Fitting a nanobody to a bacterial SH3 domain

How can one binder satisfy both greasy rings and charged loops? The target, an SH3 domain-containing protein from Xanthomonadales, offers tryptophans and a tyrosine beside a loop rich in acids. The rings invite nonpolar packing, while the acids are costly to strip of water unless they gain polar partners.

The target's sequence is: MLRAITGTVTRDVDAEDALPLTLQAGDQVRVGQAHPDWPDYFWCDDGGLCAGWVPRSVLQITGMLGIAKVEYCSNHLSARAGDPVRIMWKGDGFPSIWCENRDGDRGWIPYDALDIPPDQGVETQ

The starting nanobody's sequence is: QVQLQESGGGLVQAGGSLRLSCAASGSIVSYNTMTWYRQAPGKQREWVATMLPDGNIKYASSVEGRFTLSRDNAKNTVYLQMNSLKPEDTAVYYCNLKDPAGQYWGQGTQVTVSS

Co-folded model of the target and the binder:
Amino acid sequence: MLRAITGTVTRDVDAEDALPLTLQAGDQVRVGQAHPDWPDYFWCDDGGLCAGWVPRSVLQITGMLGIAKVEYCSNHLSARAGDPVRIMWKGDGFPSIWCENRDGDRGWIPYDALDIPPDQGVETQ
Amino acid sequence: QVQLQESGGGLVQAGGSLRLSCAASGSIVSYNTMTWYRQAPGKQREWVATMLPDGNIKYASSVEGRFTLSRDNAKNTVYLQMNSLKPEDTAVYYCNLKDPAGQYWGQGTQVTVSS
Repeated sequence: MLRAITGTVTRDVDAEDALPLTLQAGDQVRVGQAHPDWPDYFWCDDGGLCAGWVPRSVLQITGMLGIAKVEYCSNHLSARAGDPVRIMWKGDGFPSIWCENRDGDRGWIPYDALDIPPDQGVETQ
Repeated sequence: QVQLQESGGGLVQAGGSLRLSCAASGSIVSYNTMTWYRQAPGKQREWVATMLPDGNIKYASSVEGRFTLSRDNAKNTVYLQMNSLKPEDTAVYYCNLKDPAGQYWGQGTQVTVSS
């Protein structure tokens, strides 16, 4: 049985996203410009109302077309200092960590706003 | 570090106009999502208008046709031109900037529209 890793929020984070981009593997997006300060991130939209910054590693890019290689959501999560959050995913070089709060809401929390215990591995039976 | 400063609020009679400004430092407004929100006393924060990095602009239905969002890249500033103001537009108006790492908020500017 696998155990989730719990981190602790170290400072208040106030985030609001109205129309985040949500992708499943194989989904298409329109790929726009790279961010000048975050050059591994591209502005993408779904051809409708949803849009967001998507890291290059999520996409197979050909011109202005991107195909998601994995699931991805651009939503950011609000949090208070002291809150426990479950670490759902983190990656090298990412500025934020994909987390779930006690209410079941998911989103990115800035790396510098989290205290994460060292990886203790997973238990298997 | 990203900093935002709103200005241009004040007291105005119904039917009047105001122009709000949001000056940014530490990040370039034309590459980020710039949003105006507003909050009246005792109410939840309400989305007003958004300028996306691709240049698309969206408005809440309550303000469309009356409010215009624009930017001046040389001054790293976004503007909210508010025309035909109504008492129900009375609120503190907040500027918000979103980049790939997070979000940043200004302190807000008060708009009061009298009957």

All structures and binding changes here come from computation, and none has been observed in an experiment. Residues are numbered sequentially along each chain, without an antibody numbering scheme. Target residues are always labelled as such, and all others belong to the binder. Each trial makes one or more swaps in the baseline, the best design so far, and is compared with it.

Trial 1. What does A101P+Q103I do to CDR3, the third binding loop? A101 rests on target W38 and P95. Q103 lies against target A15 and E16 and hydrogen-bonds to the latter's backbone.

Result: The pair is predicted to weaken binding. Proline keeps alanine's contacts, while isoleucine touches target A15 and H76 but cannot make the hydrogen bond. D54 also leaves target W43. The missing bond may matter, though neither swap is tested alone.

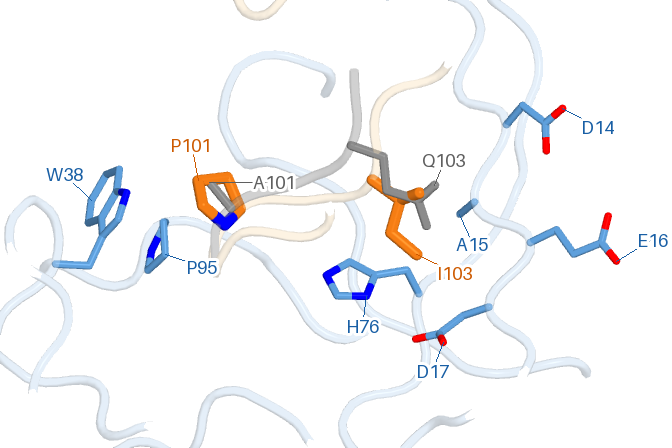
A101P+Q103I near target E16, W38 and P95, with old side chains gray, new ones orange and target residues blue. In every panel, a dashed line is a polar contact in that particular model; the text counts only contacts that most of the models share.

Trial 2. In CDR2, D54 touches target W43 and sits near a like charge, target D45. How does D54L fare without that charge?

Result: It is inferior by the score. Leucine contacts target R30 instead of the tryptophan. Some contacts form elsewhere, but N32 loses its hydrogen bond to target H35 and P53 leaves target W53. These losses may outweigh any relief from repulsion.

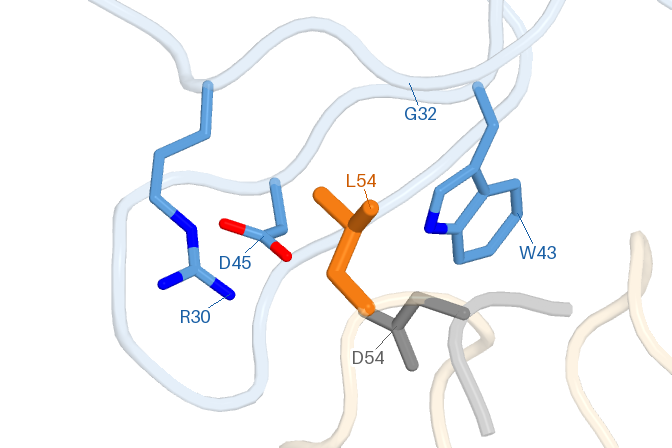
D54L with target R30, W43 and D45.

Trial 3. N32, in CDR1, hydrogen-bonds to target H35. What happens when N32Q extends the same amide by one carbon?

Result: The swap is predicted to destabilize the complex greatly, and no reliable binding arrangement emerges. Hydrogen bonds depend on distance and angle, so the longer side chain may overshoot its partner.

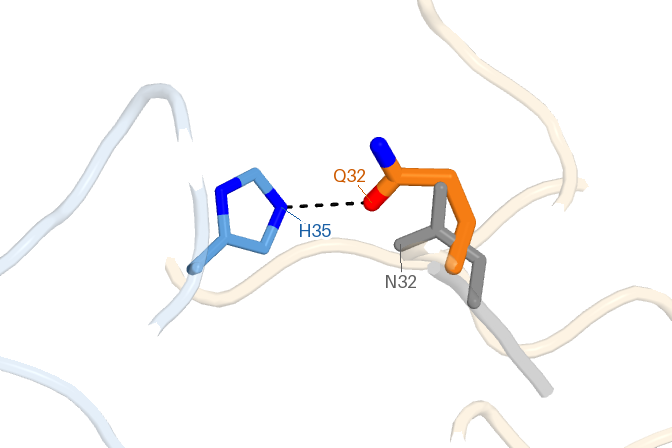
N32Q with target H35.

Trial 4. What about shortening an amide, with Q103N? The glutamine contacts target A15 and E16, bonding to the latter's backbone.

Result: Predicted binding weakens. Asparagine bonds to the backbones of both residues and touches target H76, yet P53 leaves target W53 and D54 leaves target W43. The shorter reach may pull the binder out of register, despite new contacts elsewhere.

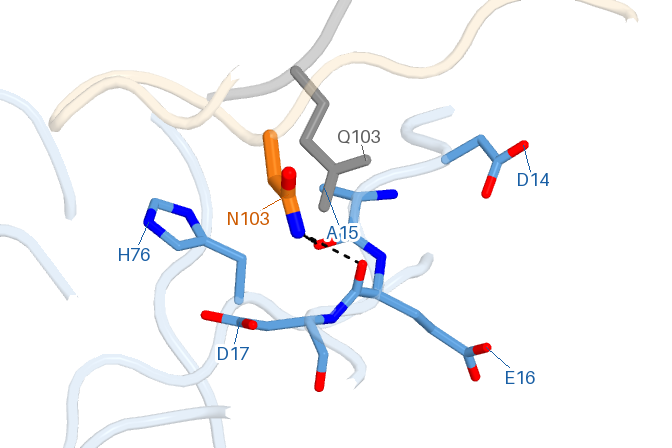
Q103N with target A15, E16 and H76.

Trial 5. P100, in CDR3, nestles among target H35, W38, Y41 and W53. How does P100I suit this aromatic pocket?

Result: The score is essentially unchanged, so proline stays. Isoleucine keeps those partners, reaches target P95 and bonds through its backbone to target S96. The pocket apparently accepts another compact hydrophobic residue, although the added contacts bring no evident gain.

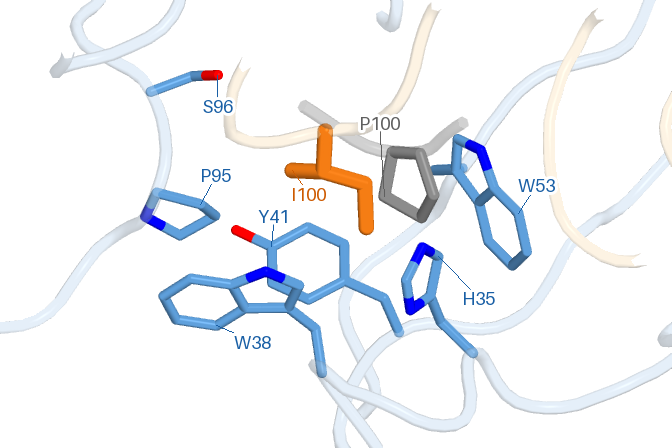
P100I with target H35, W38, Y41, W53, P95 and S96.

Trial 6. What if both residues shrink, in P100A+Q103N? Proline fills the aromatic pocket, and glutamine holds the backbone of target E16.

Result: This design is far inferior by the score and has no dependable pose. Q103N alone was less damaging, which suggests that alanine adds to the harm, perhaps by leaving the pocket underfilled.

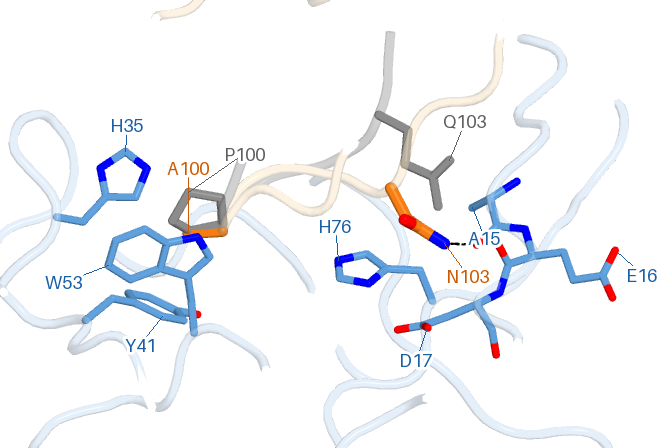
P100A+Q103N with target E16, H35, Y41 and W53.

Trial 7. And what of larger side chains, in P100M+A101L? P100 sits among the target's rings, with A101 next door on target W38 and P95.

Result: The pair is predicted to weaken binding sharply, and the model cannot place the binder with confidence. Losing proline's rigidity is unlikely to be the whole explanation, since isoleucine was tolerated. The shape of either new side chain could be responsible.

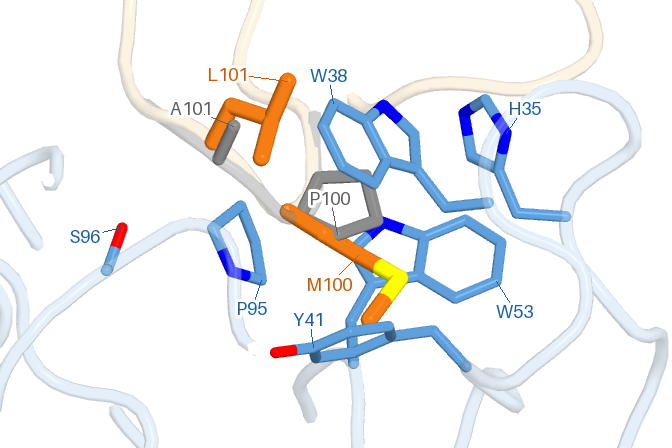
P100M+A101L laid onto the earlier design's pose, with target W38, Y41, W53 and P95.

Trial 8. Y31, in CDR1, leans on target P36, while D54 touches target W43 near target D45. How does Y31E+D54K, adding one charge and reversing another, play out?

Result: A large destabilization is predicted, with no trustworthy pose. Lysine might in principle pair with the target's acid, but both swaps remove residues that pack on target rings. Their effects cannot be separated.

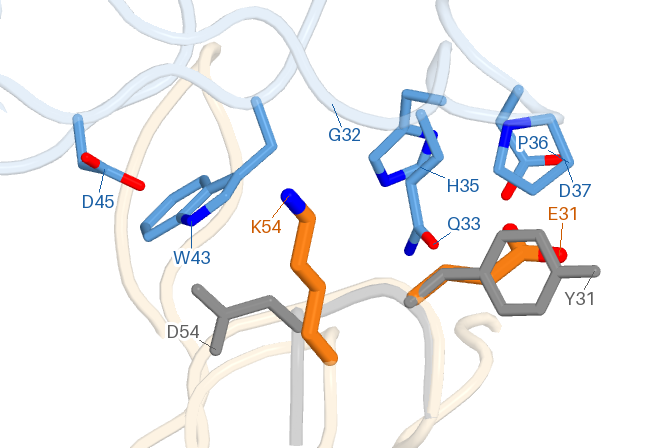
Y31E+D54K laid onto the earlier design's pose, with target P36, W43 and D45.

Trial 9. What do the aliphatic swaps Y31V+A101L do? Tyrosine covers target P36, and alanine meets target W38 and P95.

Result: The design is much inferior by the score, again without a convincing pose. Valine may be too short to replace the ring, or leucine may fit poorly. Leucine appears in both this trial and trial 7, but never alone.

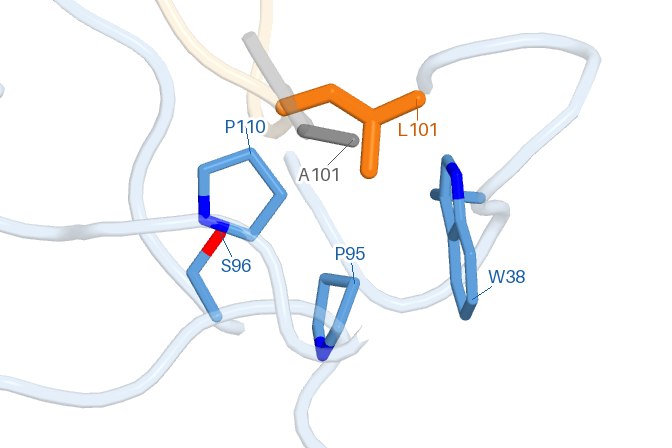
A101L with target W38, P95, S96 and P110.

Trial 10. T33, in CDR1, only grazes target W43, while L52, in CDR2, packs against it. What follows from T33S+L52M?

Result: The pair is predicted to strengthen binding and becomes the baseline. Serine now rests on target W43, and methionine spans target W43 and A51. Unbranched side chains may settle more easily around the ring, though the credit cannot be divided between them.

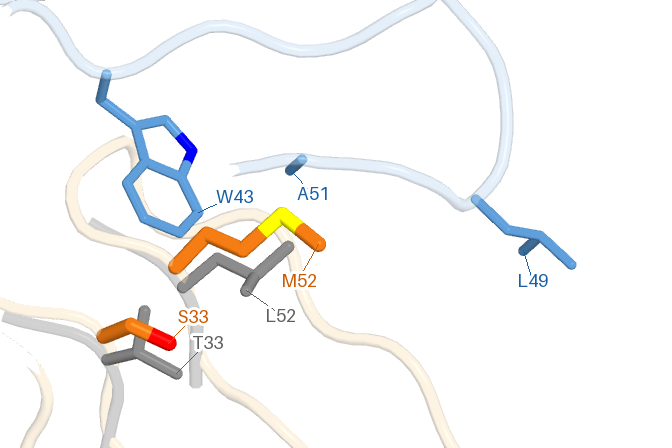
T33S+L52M with target W43, L49 and A51.

Trial 11. S33 now sits on target W43. What happens when S33I puts a larger, nonpolar group there?

Result: Isoleucine is predicted to stabilize the complex and is carried forward. The binder shifts, and I33 lies on the strand formed by target A51, G52 and W53, where the glycine probably leaves room for it. Y31 gains target H35, and framework residues Y37 and W47 reach target A18 and L49, respectively. R45 loses its salt bridge to target D14, but D54 moves clear of target D45.

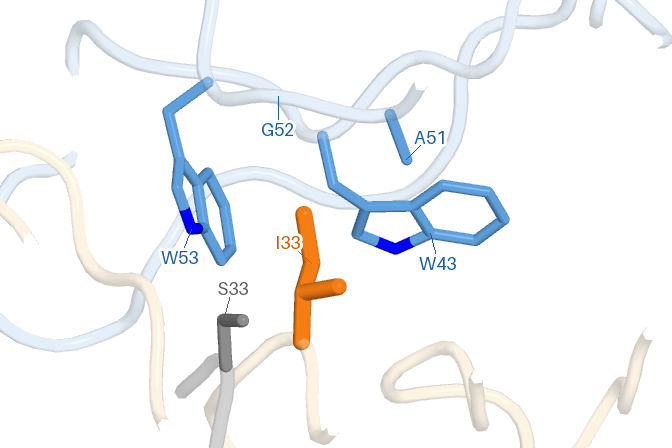
S33I with target W43, A51, G52 and W53.

Trial 12. D54 still touches target W43 in this pose. How does D54T, small and neutral, compare?

Result: It is predicted to weaken binding greatly. Threonine makes no lasting contact, and the binder shifts, with I33 trading target A51 and G52 for target W43. As with leucine earlier, the tryptophan contact at position 54 disappears, suggesting that aspartate helps seat this loop.

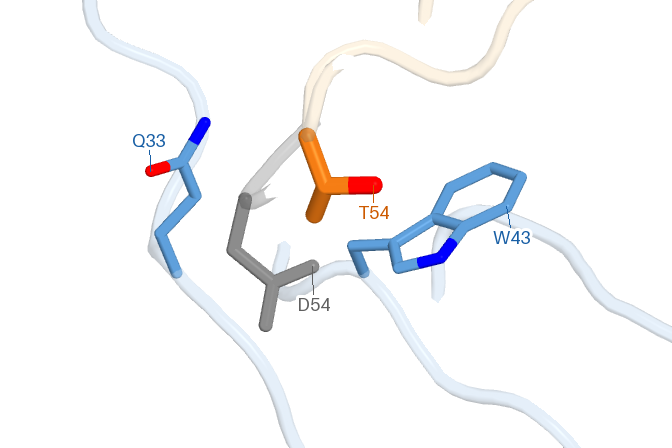
D54T with target Q33 and W43.

Trial 13. M52 bridges target W43 and A51. What does an aromatic ring do there, in M52Y?

Result: The score marks it as far inferior. Tyrosine keeps both partners, but I33 and K98 lose their hold on target A51, and A101 loses a backbone hydrogen bond to target H76. The rigid ring may prop the surfaces apart where methionine can bend.

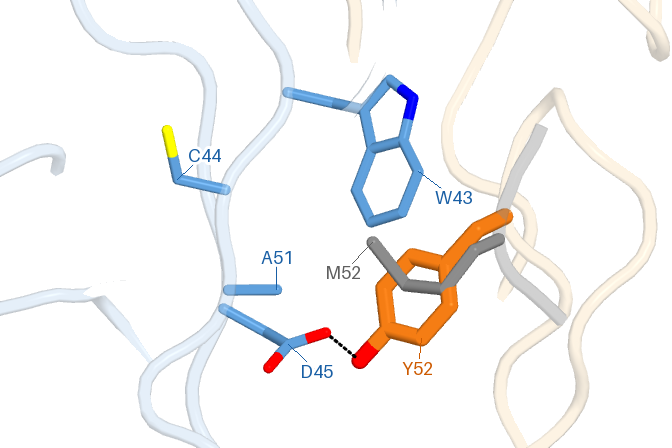
M52Y with target W43 and A51.

Trial 14. G102, in CDR3, scarcely reaches target H76. What comes of giving it a side chain, with G102Q?

Result: Binding is predicted to strengthen, and Q102 joins the baseline. Glutamine hydrogen-bonds to target R11 and packs against target P110. In the framework, Y37 bonds to the backbone of target E16 and R45 regains its salt bridge to target D14. These polar links seem to outweigh lost contacts with target A18 and A51.

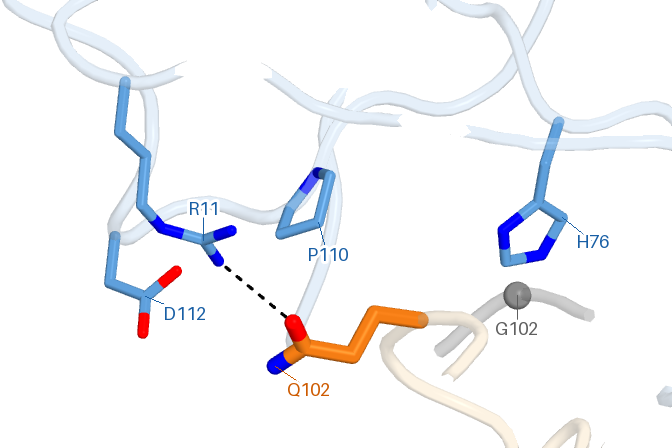
G102Q with target R11, H76 and P110.

Trial 15. A101 contacts target W38 and P95. How does the much larger A101W behave?

Result: Predicted binding stays about level, and alanine remains. Tryptophan keeps both contacts, extends over target P110, Y111 and D112, and hydrogen-bonds to that aspartate. There is evidently room for a flat ring, but the contacts do not explain why it earns nothing.

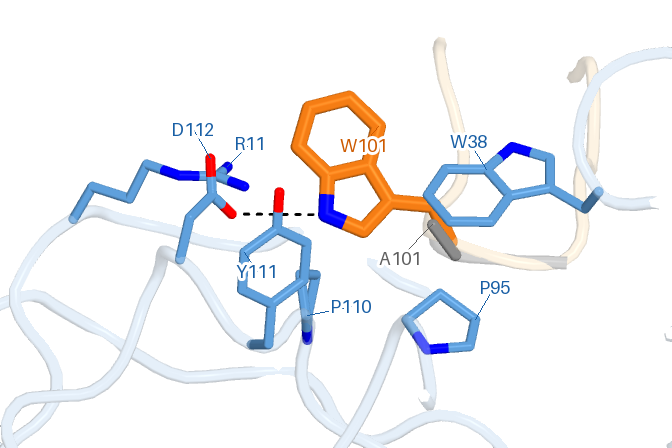
A101W with target W38, P95, P110, Y111 and D112.

Trial 16. I33 rests on target G52 and W53, and P53, in CDR2, on target W43 and W53. What happens with aromatic residues at both, in I33H+P53Y?

Result: The pair is predicted to destabilize the complex severely. Histidine touches both tryptophans, while tyrosine reaches target R30, V31, G32 and W43. M52 loses its packing and N32 its bond to target H35, so the added bulk probably displaces these neighbours.

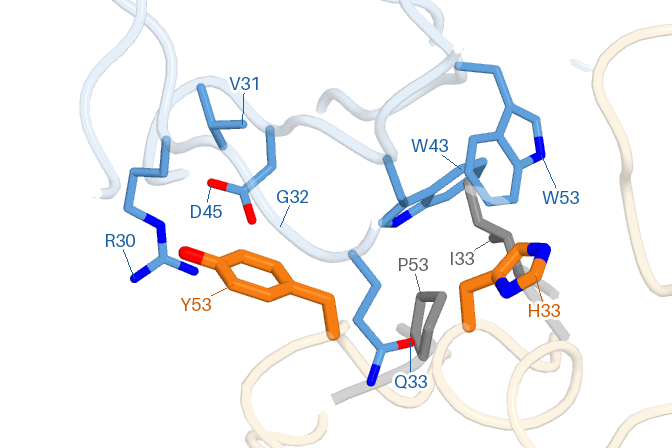
I33H+P53Y with target R30, V31, G32, W43 and W53.

Trial 17. What if a charge moves along CDR3, through D99N+Q103E? D99 touches target W38. Q103 packs on target A15 and E16, bonding to the latter's backbone and to target D17.

Result: The score barely moves, and the baseline stands. Asparagine keeps the tryptophan contact. Glutamate retains the backbone bond and adds one to target H76, perhaps offsetting its closeness to the like-charged target D17. It also preserves glutamine's length, which may matter here.

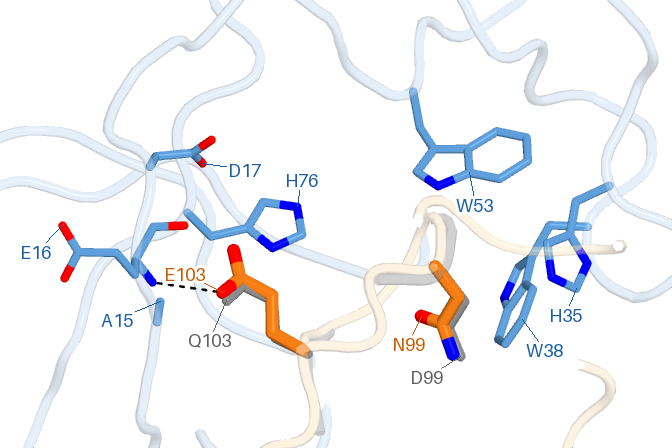
D99N+Q103E with target E16, D17, W38 and H76.

Trial 18. I33 covers target G52 and W53, and D54 touches target W43. How does I33V+D54E fare, trimming one by a carbon and lengthening the other?

Result: It is far inferior by the score. Valine contacts target W43 instead, glutamate only brushes target Q33, and W47 lets go of target A18, L19 and L49. Both positions may need a precise reach, but either swap could drive the loss.

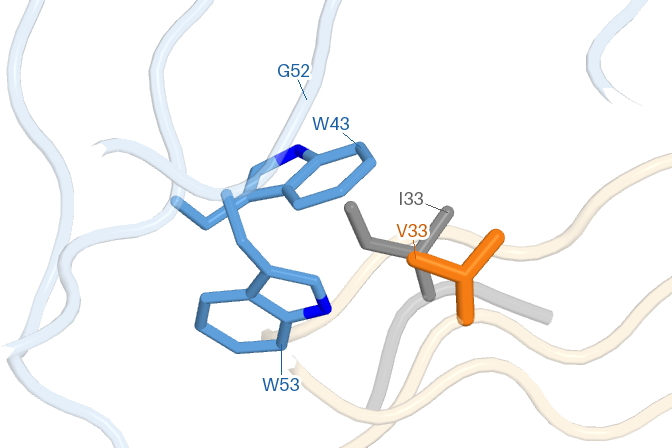
I33V with target W43, G52 and W53.

Trial 19. Y31 lies against target H35 and P36. What does Y31L do, keeping a hydrophobic side chain but removing the ring?

Result: Predicted binding weakens greatly. Leucine finds no consistent partner, and P53 loses target W53. A broad, flat side chain seems to suit this patch, consistent with the earlier pairs containing glutamate or valine here.

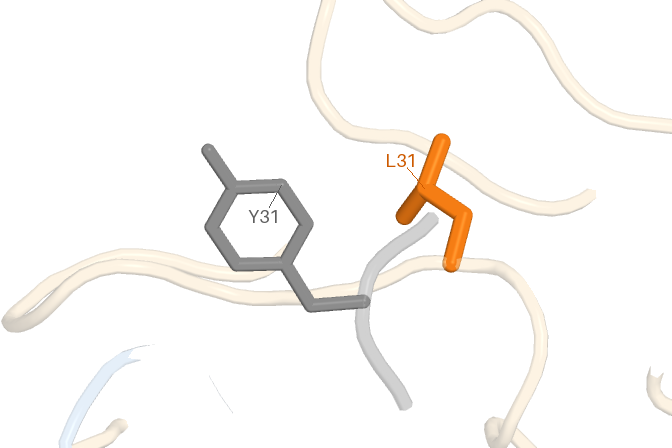
Y31L, with the old binder laid onto the new pose and no target residue near enough to draw.

The best design overall is the one from trial 14, which differs from the start by T33I+L52M+G102Q. It is far superior to the start by the score, and its interface is modelled with confidence.

Its sequence is: QVQLQESGGGLVQAGGSLRLSCAASGSIVSYNIMTWYRQAPGKQREWVATMMPDGNIKYASSVEGRFTLSRDNAKNTVYLQMNSLKPEDTAVYYCNLKDPAQQYWGQGTQVTVSS

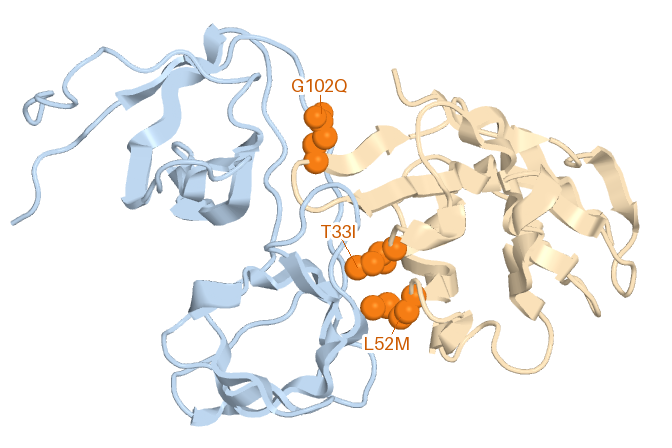
The whole final complex, with the target pale blue, the binder pale orange and side chains that differ from the start as orange spheres.

What, then, does this target want? On its aromatic face, the predictions favor closely fitted side chains: isoleucine at binder position 33 over target G52 and W53, flexible methionine at 52 across target W43 and A51, and proline or isoleucine at 100 in the pocket of target H35, W38, Y41 and W53. Around these they favor keeping the ring of Y31, the short amide of N32, and P53 and D54 against target W43. Alanine suffices at 101.

At the polar margins, they favor glutamine at 102 for target R11 and a polar side chain of glutamine's length at 103 for the backbone of target E16. In the modelled complex, Y37, R45, K98 and W105 also engage the acidic loop from target D14 to D17, K58 pairs with target D45, and W47 covers target A18, L19 and L49, although none of these binder positions was varied.

The predictions argue against an aromatic ring at 52, a longer amide at 32, a shorter one at 103, and losing the ring at 31. They also discourage replacing D54 merely because it can lie near another acid. Added contacts alone are a poor guide, since the swaps the predictions favor are those that leave the rest of the interface well seated.